How does a small protein grip a surface where short hydrophobic side chains lie among charges and exposed backbone? It has to cover the greasy patches while offering partners to the polar groups that it takes away from water. That is the problem posed by this site, a set of strands and loops on the beta subunit of DNA-directed RNA polymerase from Enterobacteriaceae. Every structure and outcome here is a prediction, and none rests on a binding measurement.

Target sequence: MGSSHHHHHHSSGLVPRGSHMKEPAILAEISGIVSFGKETKGKRRLVITPVDGSDPYEEMIPKWRQLNVFEGERVERGDVISDG

Starting binder, a 91-residue minibinder: MKLTIEGRKEIEELKYFDIPAYDENGRPIEVLGLTGFELEDPDKIRFVVIIKENGENRALILNVPKSEVEMREVEVDDVKFVDIVFTAEVN

Computed backbone of the complex, before any changes:
């Protein structure tokens, strides 16, 4: 329950919940069609392409993140791409 | 149909501009957006194309072999661009 995120865990007695440490959720920045690109250095490119033809959104996502969406799926701004 | 698409983009960008497109009969196809990026397969490029068809927007996800994409780097006013032309089967 304490904030035991410190890197030197000298006998503090708190069990860090590393597997439950908050990774920020990845939310769709814009509405559009989801597609994934090439993996580079352990990250994968997320591309969201608006159906009105406006500029796409791109972000490099660590490949270990669990994804809540599939290739070609339509998402709306704010939809969860990855819970963490 | 076979869709022939042209486009130009800046080197580091994913989105193309100046995107004339035509079907196999030479009829123009309205393209609202063309985005391209690499896949794990190094021999292919993924294009996401937004076309307007019968008043409605349609998204196409195309995996095109790089050998079938004509590519040329050009420089205009000290800015580097990539020009492309490719044909893809749709529907």
């Amino acid at each position: 329950m304490g904030s035991s995120h410190h890197h030197h865990h000298h006998s503090s007695g708190l069990v860090p919940r590393g597997s439950h440490m908050k990774e920020p959720a990845i939310l769709a920045e814009i509405s559009g069609i989801v597609s994934f690109g090439k993996e580079t250095k352990g990250k994968r490119r997320l591309v969201i392409t608006p159906v009105d033809g406006s500029d796409p959104y791109e972000e490099m996502i660590p490949k270990w993140r669990q994804l809540n969406v599939f290739e070609g799926e339509r998402v709306e701004r704010g939809d969860v791409i990855s819970d963490g | 149909m076979k869709l022939t698409i042209e486009g130009r983009k800046e080197i580091e960008e994913l989105k193309y501009f100046d995107i004339p497109a035509y079907d196999e009969n030479g009829r123009p196809i309205e393209v609202l957006g063309l985005t391209g990026f690499e896949l794990e397969d190094p021999d292919k490029i993924r294009f996401v194309v937004i076309i307007k068809e019968n008043g409605e927007n349609r998204a196409l996800i195309l995996n095109v072999p790089k050998s079938e994409v004509e590519m040329r780097e050009v420089e205009v006013d000290d800015v580097k661009f990539v020009d492309i032309v490719f044909t893809a089967e749709v529907n």

Each step makes one or more mutations in the binder and is compared with the current lead, the best design up to that point.

Q: What does E38V+I61E do to the starting design?

A: It ranks far worse, and the start remains the current lead. The binder's loop residue Glu38 lies against target Lys38, forming a salt bridge and a backbone-to-backbone hydrogen bond, while Ile61, on the fourth strand, grazes target Ile33, Glu71 and Gly72. The variant has no reliable pose to inspect. Valine cannot form the salt bridge, and a new carboxylate near target Glu71 could be repelled, but their effects cannot be separated.

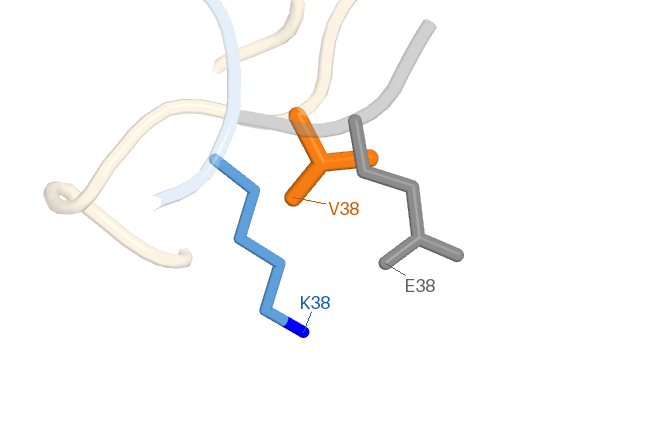
E38V beside target Lys38, with the old side chain gray, the new one orange and target residues blue, as in all close-ups. Only one of the repeated predictions is pictured each time, with dashes for its possible hydrogen bonds; only those that persist from model to model count as bonds in the text.

Q: How does V48I+I61F fare?

A: Predicted binding is reduced, so the pair is dropped. On the binder's third strand, Ile48 rests on target Thr49 just as valine did, and Phe61 now leans on target Ile33. Binder Ala59 loses its contact with Ile33, however, and binder Arg46 loses its hydrogen bond to the backbone of target Phe36. The ring may crowd its neighbours, though this step alone cannot assign the loss to either mutation.

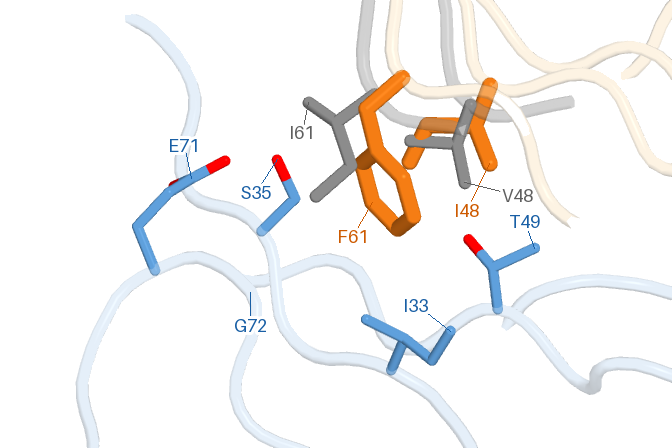
V48I and I61F with target Ile33, Ser35, Thr49, Glu71 and Gly72.

Q: What follows from V48G?

A: The mutation is predicted to destabilize the complex severely and is not kept. Binder Val48 sits against target Thr49, whereas the glycine variant cannot be placed on the target with confidence. Glycine removes the packing surface and is a poor strand former, so both the contact and the sheet behind it may suffer.

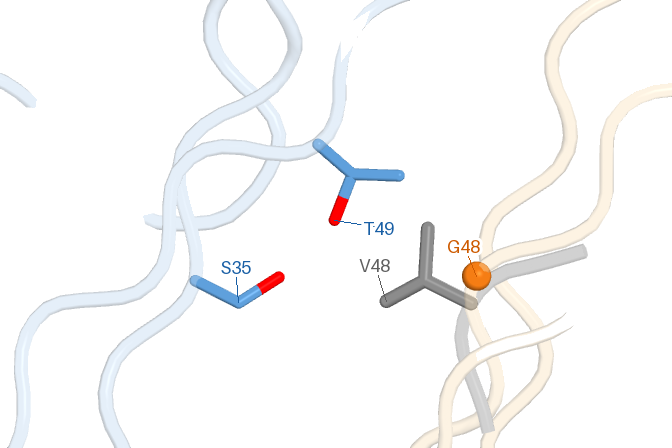
V48G with target Ser35 and Thr49.

Q: What is the effect of E40A?

A: Predicted affinity decreases, and the current lead stands. The binder's loop residue Glu40 touches target Glu39 and hydrogen bonds to its backbone, despite their like charges. Ala40 only brushes target Lys38, and the bond from binder Arg46 to target Phe36 also disappears. The polar contact seems to be worth more than relief from the repulsion.

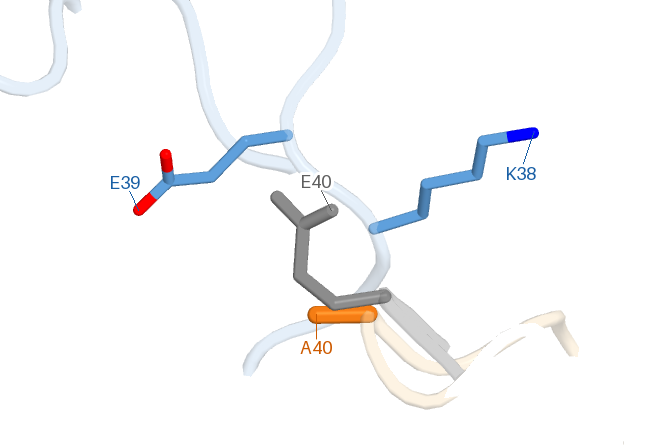
E40A with target Lys38 and Glu39.

Q: Where does K2R+L14I leave the design?

A: It ranks worse and is set aside. Position 2, on the binder's first strand, makes no lasting target contact with either side chain. In a binder loop, Leu14 touches target Glu58, and Ile14 adds target Val47 and Pro56. Binder Glu13 also comes close to target Glu58, and that repulsion may offset the extra packing. A wider footprint need not score a better result.

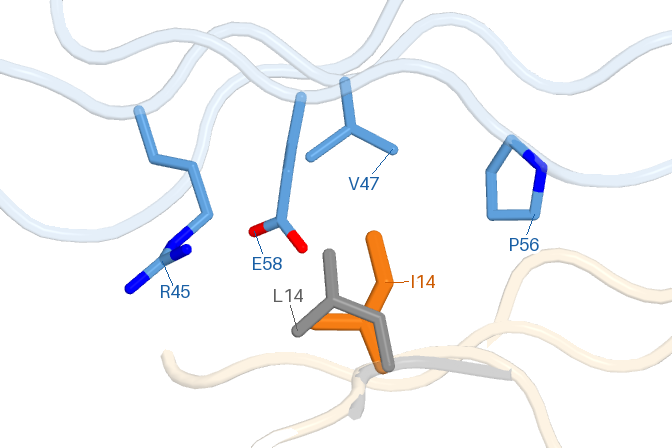
L14I with target Arg45, Val47, Pro56 and Glu58.

Q: What happens with D18E+F37I?

A: Predicted binding is improved, and both mutations enter the current lead. Binder loop position 18 stays clear of the target. On the second strand, Phe37 spreads over target Ser35, Gly37 and Val47, while Ile37 touches only Val47. Binder Ile61 settles against target Gly72 and binder Glu40 against target Lys38, although binder Glu38 gives up its salt bridge. A compact, branched side chain may let the surfaces seat better, but neither mutation is tested alone.

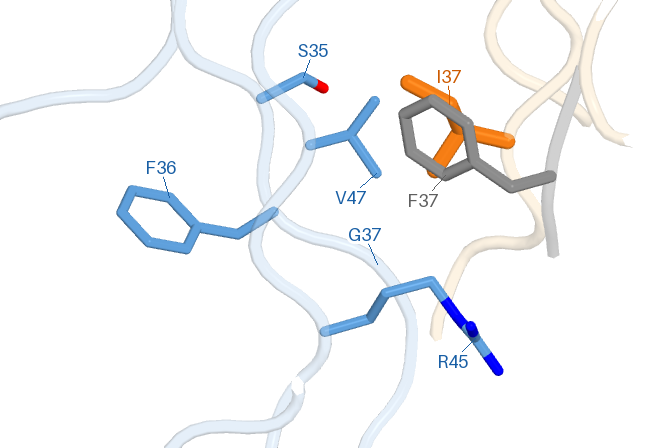
F37I with target Ser35, Phe36, Gly37, Arg45 and Val47.

Q: How does the complex respond to L32R+R46E?

A: This pair is expected to reduce affinity sharply and is discarded. Leu32, on the binder's second strand, lies against target Asp52. Arg46, on the third, hydrogen bonds to target Ser35 and the Phe36 backbone and forms a salt bridge with target Glu71. No dependable pose emerges for the variant. Reversing the charge opposite Glu71 is a plausible cause, though the new arginine at 32 may contribute.

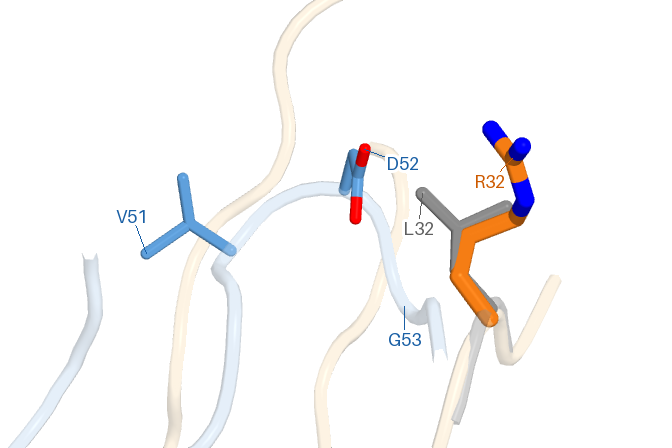
L32R with target Val51, Asp52 and Gly53, the variant laid onto the earlier design's pose.

Q: What does N57H bring?

A: Predicted binding is essentially unchanged, so Asn57 stays. On the binder's fourth strand, asparagine and histidine both hydrogen bond to the backbone of target Val51. The ring also touches target Asp52, to no evident benefit. The shared hydrogen bond may be why the two are interchangeable.

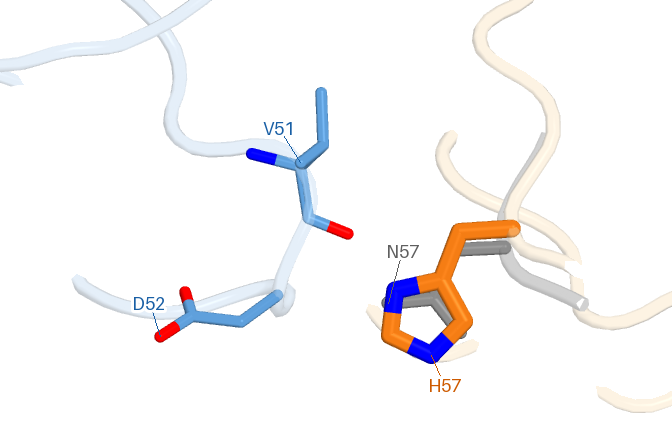
N57H with target Val51 and Asp52.

Q: What comes of E38F?

A: Predicted affinity decreases steeply, and Glu38 is retained. Binder Phe38 preserves the backbone pairing with target Lys38, but binder Arg46 loses its bond to target Phe36. The salt bridge at 38 is already absent in the current lead, so the contacts explain little of so large a drop. An acid may simply suit the lysine's surroundings better than a hydrophobic group, which would also fit the earlier variant containing valine.

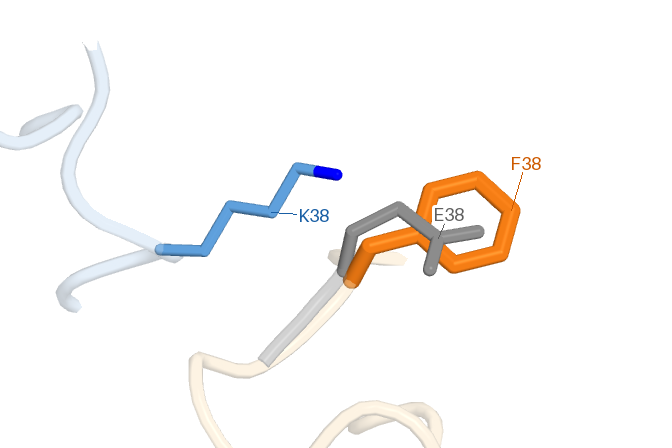
E38F beside target Lys38.

Q: How does E40Q compare?

A: It ranks about the same and is not adopted. Binder Gln40 keeps the hydrogen bond to the backbone of target Glu39 without the like charge, and binder Glu38 regains its salt bridge to target Lys38. In exchange, binder Arg46 lets go of target Phe36, and binder Ile50 of target Thr49. Gains and losses appear to cancel. Set beside alanine, glutamine suggests that hydrogen bonding matters more here than charge.

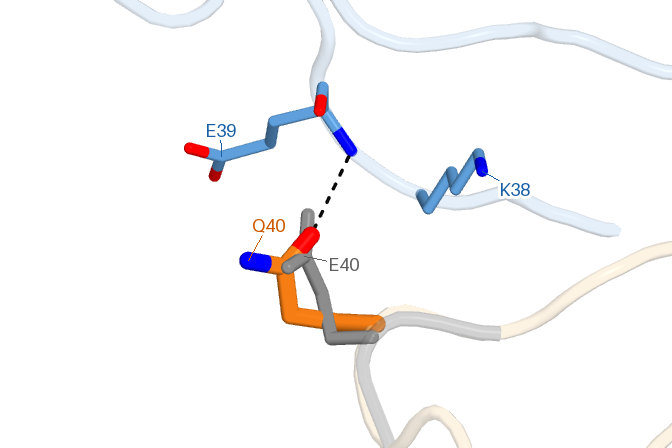
E40Q with target Lys38 and Glu39.

Q: What is the result of R46Y?

A: Tyrosine is predicted to destabilize the complex greatly, so Arg46 remains. Binder Tyr46 touches target Ser35 and hydrogen bonds to target Glu71, but arginine's salt bridge and its bonds to Ser35 and the Phe36 backbone are gone. Binder Glu13 also approaches the like charge of target Glu58. A neutral hydroxyl seems unable to replace a positive group that donates hydrogen bonds in several directions, consistent with the variant that put glutamate here.

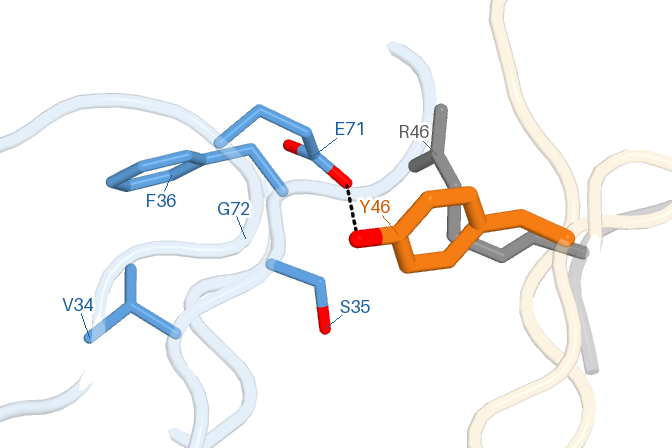
R46Y with target Val34, Ser35, Phe36, Glu71 and Gly72.

Q: What does V48I do on its own?

A: It is expected to enhance affinity and joins the current lead. Binder residue 48 still meets target Thr49, with no new partner to explain the gain. Isoleucine keeps valine's strand-friendly branching and adds a carbon that may fill the space more snugly. This casts suspicion on I61F in the earlier pairing, although the background has changed since then.

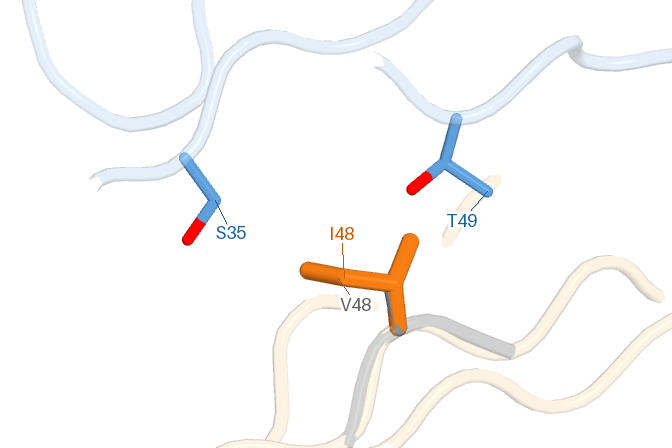
V48I with target Ser35 and Thr49.

Q: How does I50L+I61H turn out?

A: The variant ranks far worse and goes no further. In the current lead, Ile50 on the binder's third strand covers target Thr49 and Val51, and binder Ile61 covers target Ile33 and Gly72. The modelled pose becomes too uncertain to read. Both mutations remove beta branching from a strand, and histidine brings polarity to a hydrophobic contact. Either or both could be responsible.

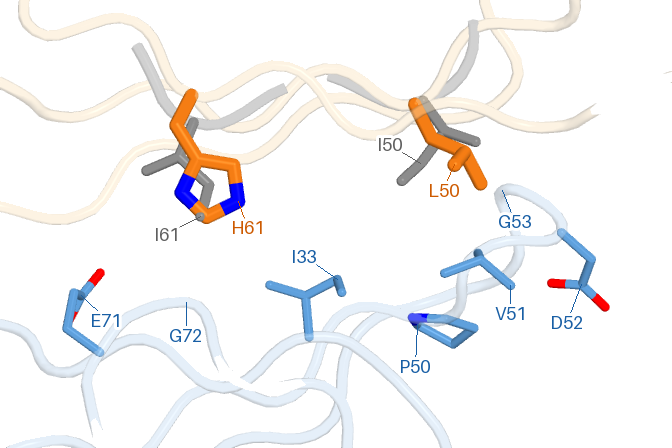
I50L and I61H with target Ile33, Pro50 to Gly53, Glu71 and Gly72, the variant laid onto the earlier design's pose.

Q: What changes with E40D?

A: Predicted affinity increases, and Asp40 is carried forward. In the current lead, binder Glu40 presses against target Lys38 and Glu39, close to the latter's charge and by now without its backbone hydrogen bond. The shorter aspartate makes that bond to Glu39 and avoids the close like-charge approach. It seems to supply the polar contact that alanine lacks, without the losses elsewhere that accompany glutamine.

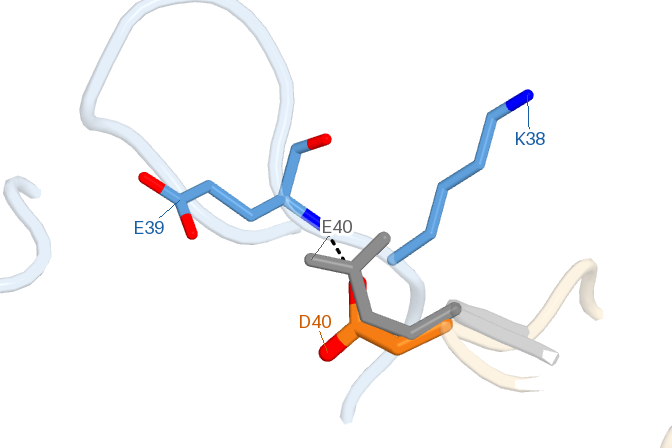
E40D with target Lys38 and Glu39.

Q: What about L32A?

A: Predicted binding stays about level, and the current lead keeps Leu32. Where leucine lies against target Asp52, binder Ala32 only skims Asp52 and Gly53, and binder Ile50 slips off target Thr49. A hydrocarbon resting on a charged loop residue probably contributes little.

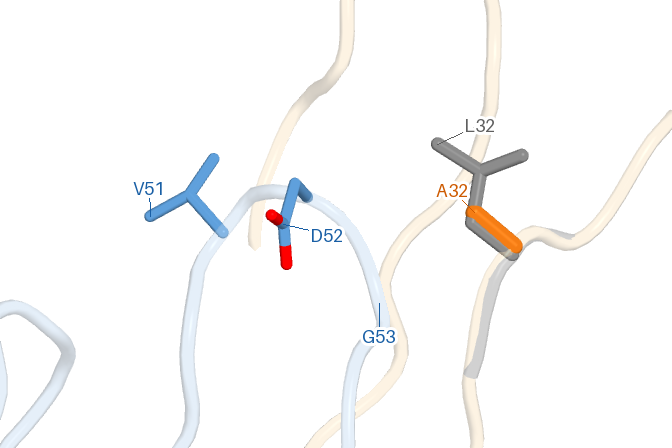
L32A with target Val51, Asp52 and Gly53.

Q: What is the outcome of K15Q+I61L?

A: Predicted binding is reduced, and neither mutation is kept. The binder's loop residue Lys15 forms a salt bridge with target Asp55, hydrogen bonds to the Gly53 backbone and touches Pro56. Gln15 keeps the Gly53 and Pro56 contacts and adds a bond to the target's Ser54 backbone, but loses the salt bridge. Binder Leu61 only grazes target Ile33 and Gly72, where isoleucine sits firmly. Lost charge pairing, looser packing or both could account for the decline.

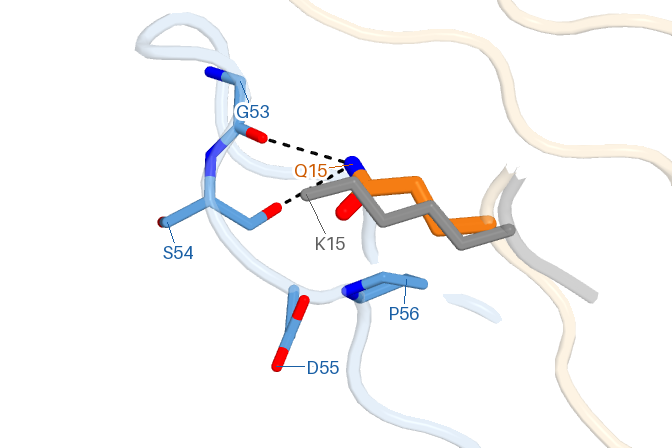
K15Q with target Gly53, Ser54, Asp55 and Pro56.

The best design overall carries D18E+F37I+E40D+V48I. It ranks far better than the start, and its interface is predicted with confidence.

Final binder: MKLTIEGRKEIEELKYFEIPAYDENGRPIEVLGLTGIELDDPDKIRFIVIIKENGENRALILNVPKSEVEMREVEVDDVKFVDIVFTAEVN

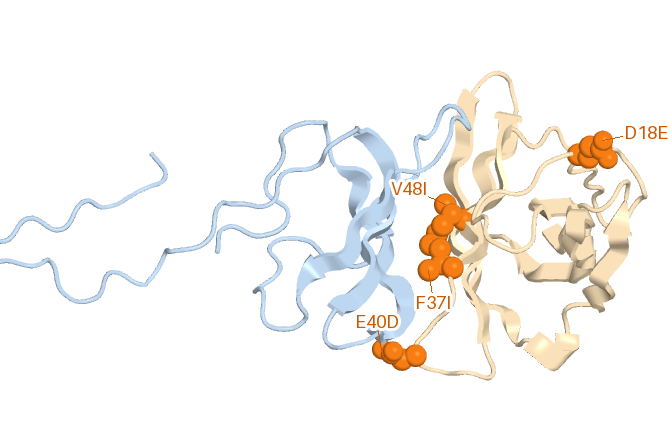
The final complex, with the target pale blue, the binder pale orange and side chains that differ from the start as orange spheres.

The predictions favor a binder that lays branched hydrophobic side chains across the target's strands: Ile37 on target Val47, Ile48 on Thr49, Ile50 on Thr49 and Val51, and Ile61 on Ile33 and Gly72. The evidence is most direct at 48, since the others change only in pairs.

Around this patch they favor well-matched polar groups. Binder Arg46 ties together target Ser35, Phe36 and Glu71, Glu38 pairs backbones with target Lys38, and the short Asp40 bonds to the target's Glu39 backbone. Binder Lys15 complements target Asp55, though it is never tested alone. Binder position 57 accepts asparagine or histidine opposite target Val51, and 32 accepts leucine or alanine.

The predictions argue against glycine at binder position 48, alanine at 40, a hydrophobic residue at 38 and loss of the positive charge at 46. Every variant that replaces Ile61 also ranks worse, though always with a second mutation present.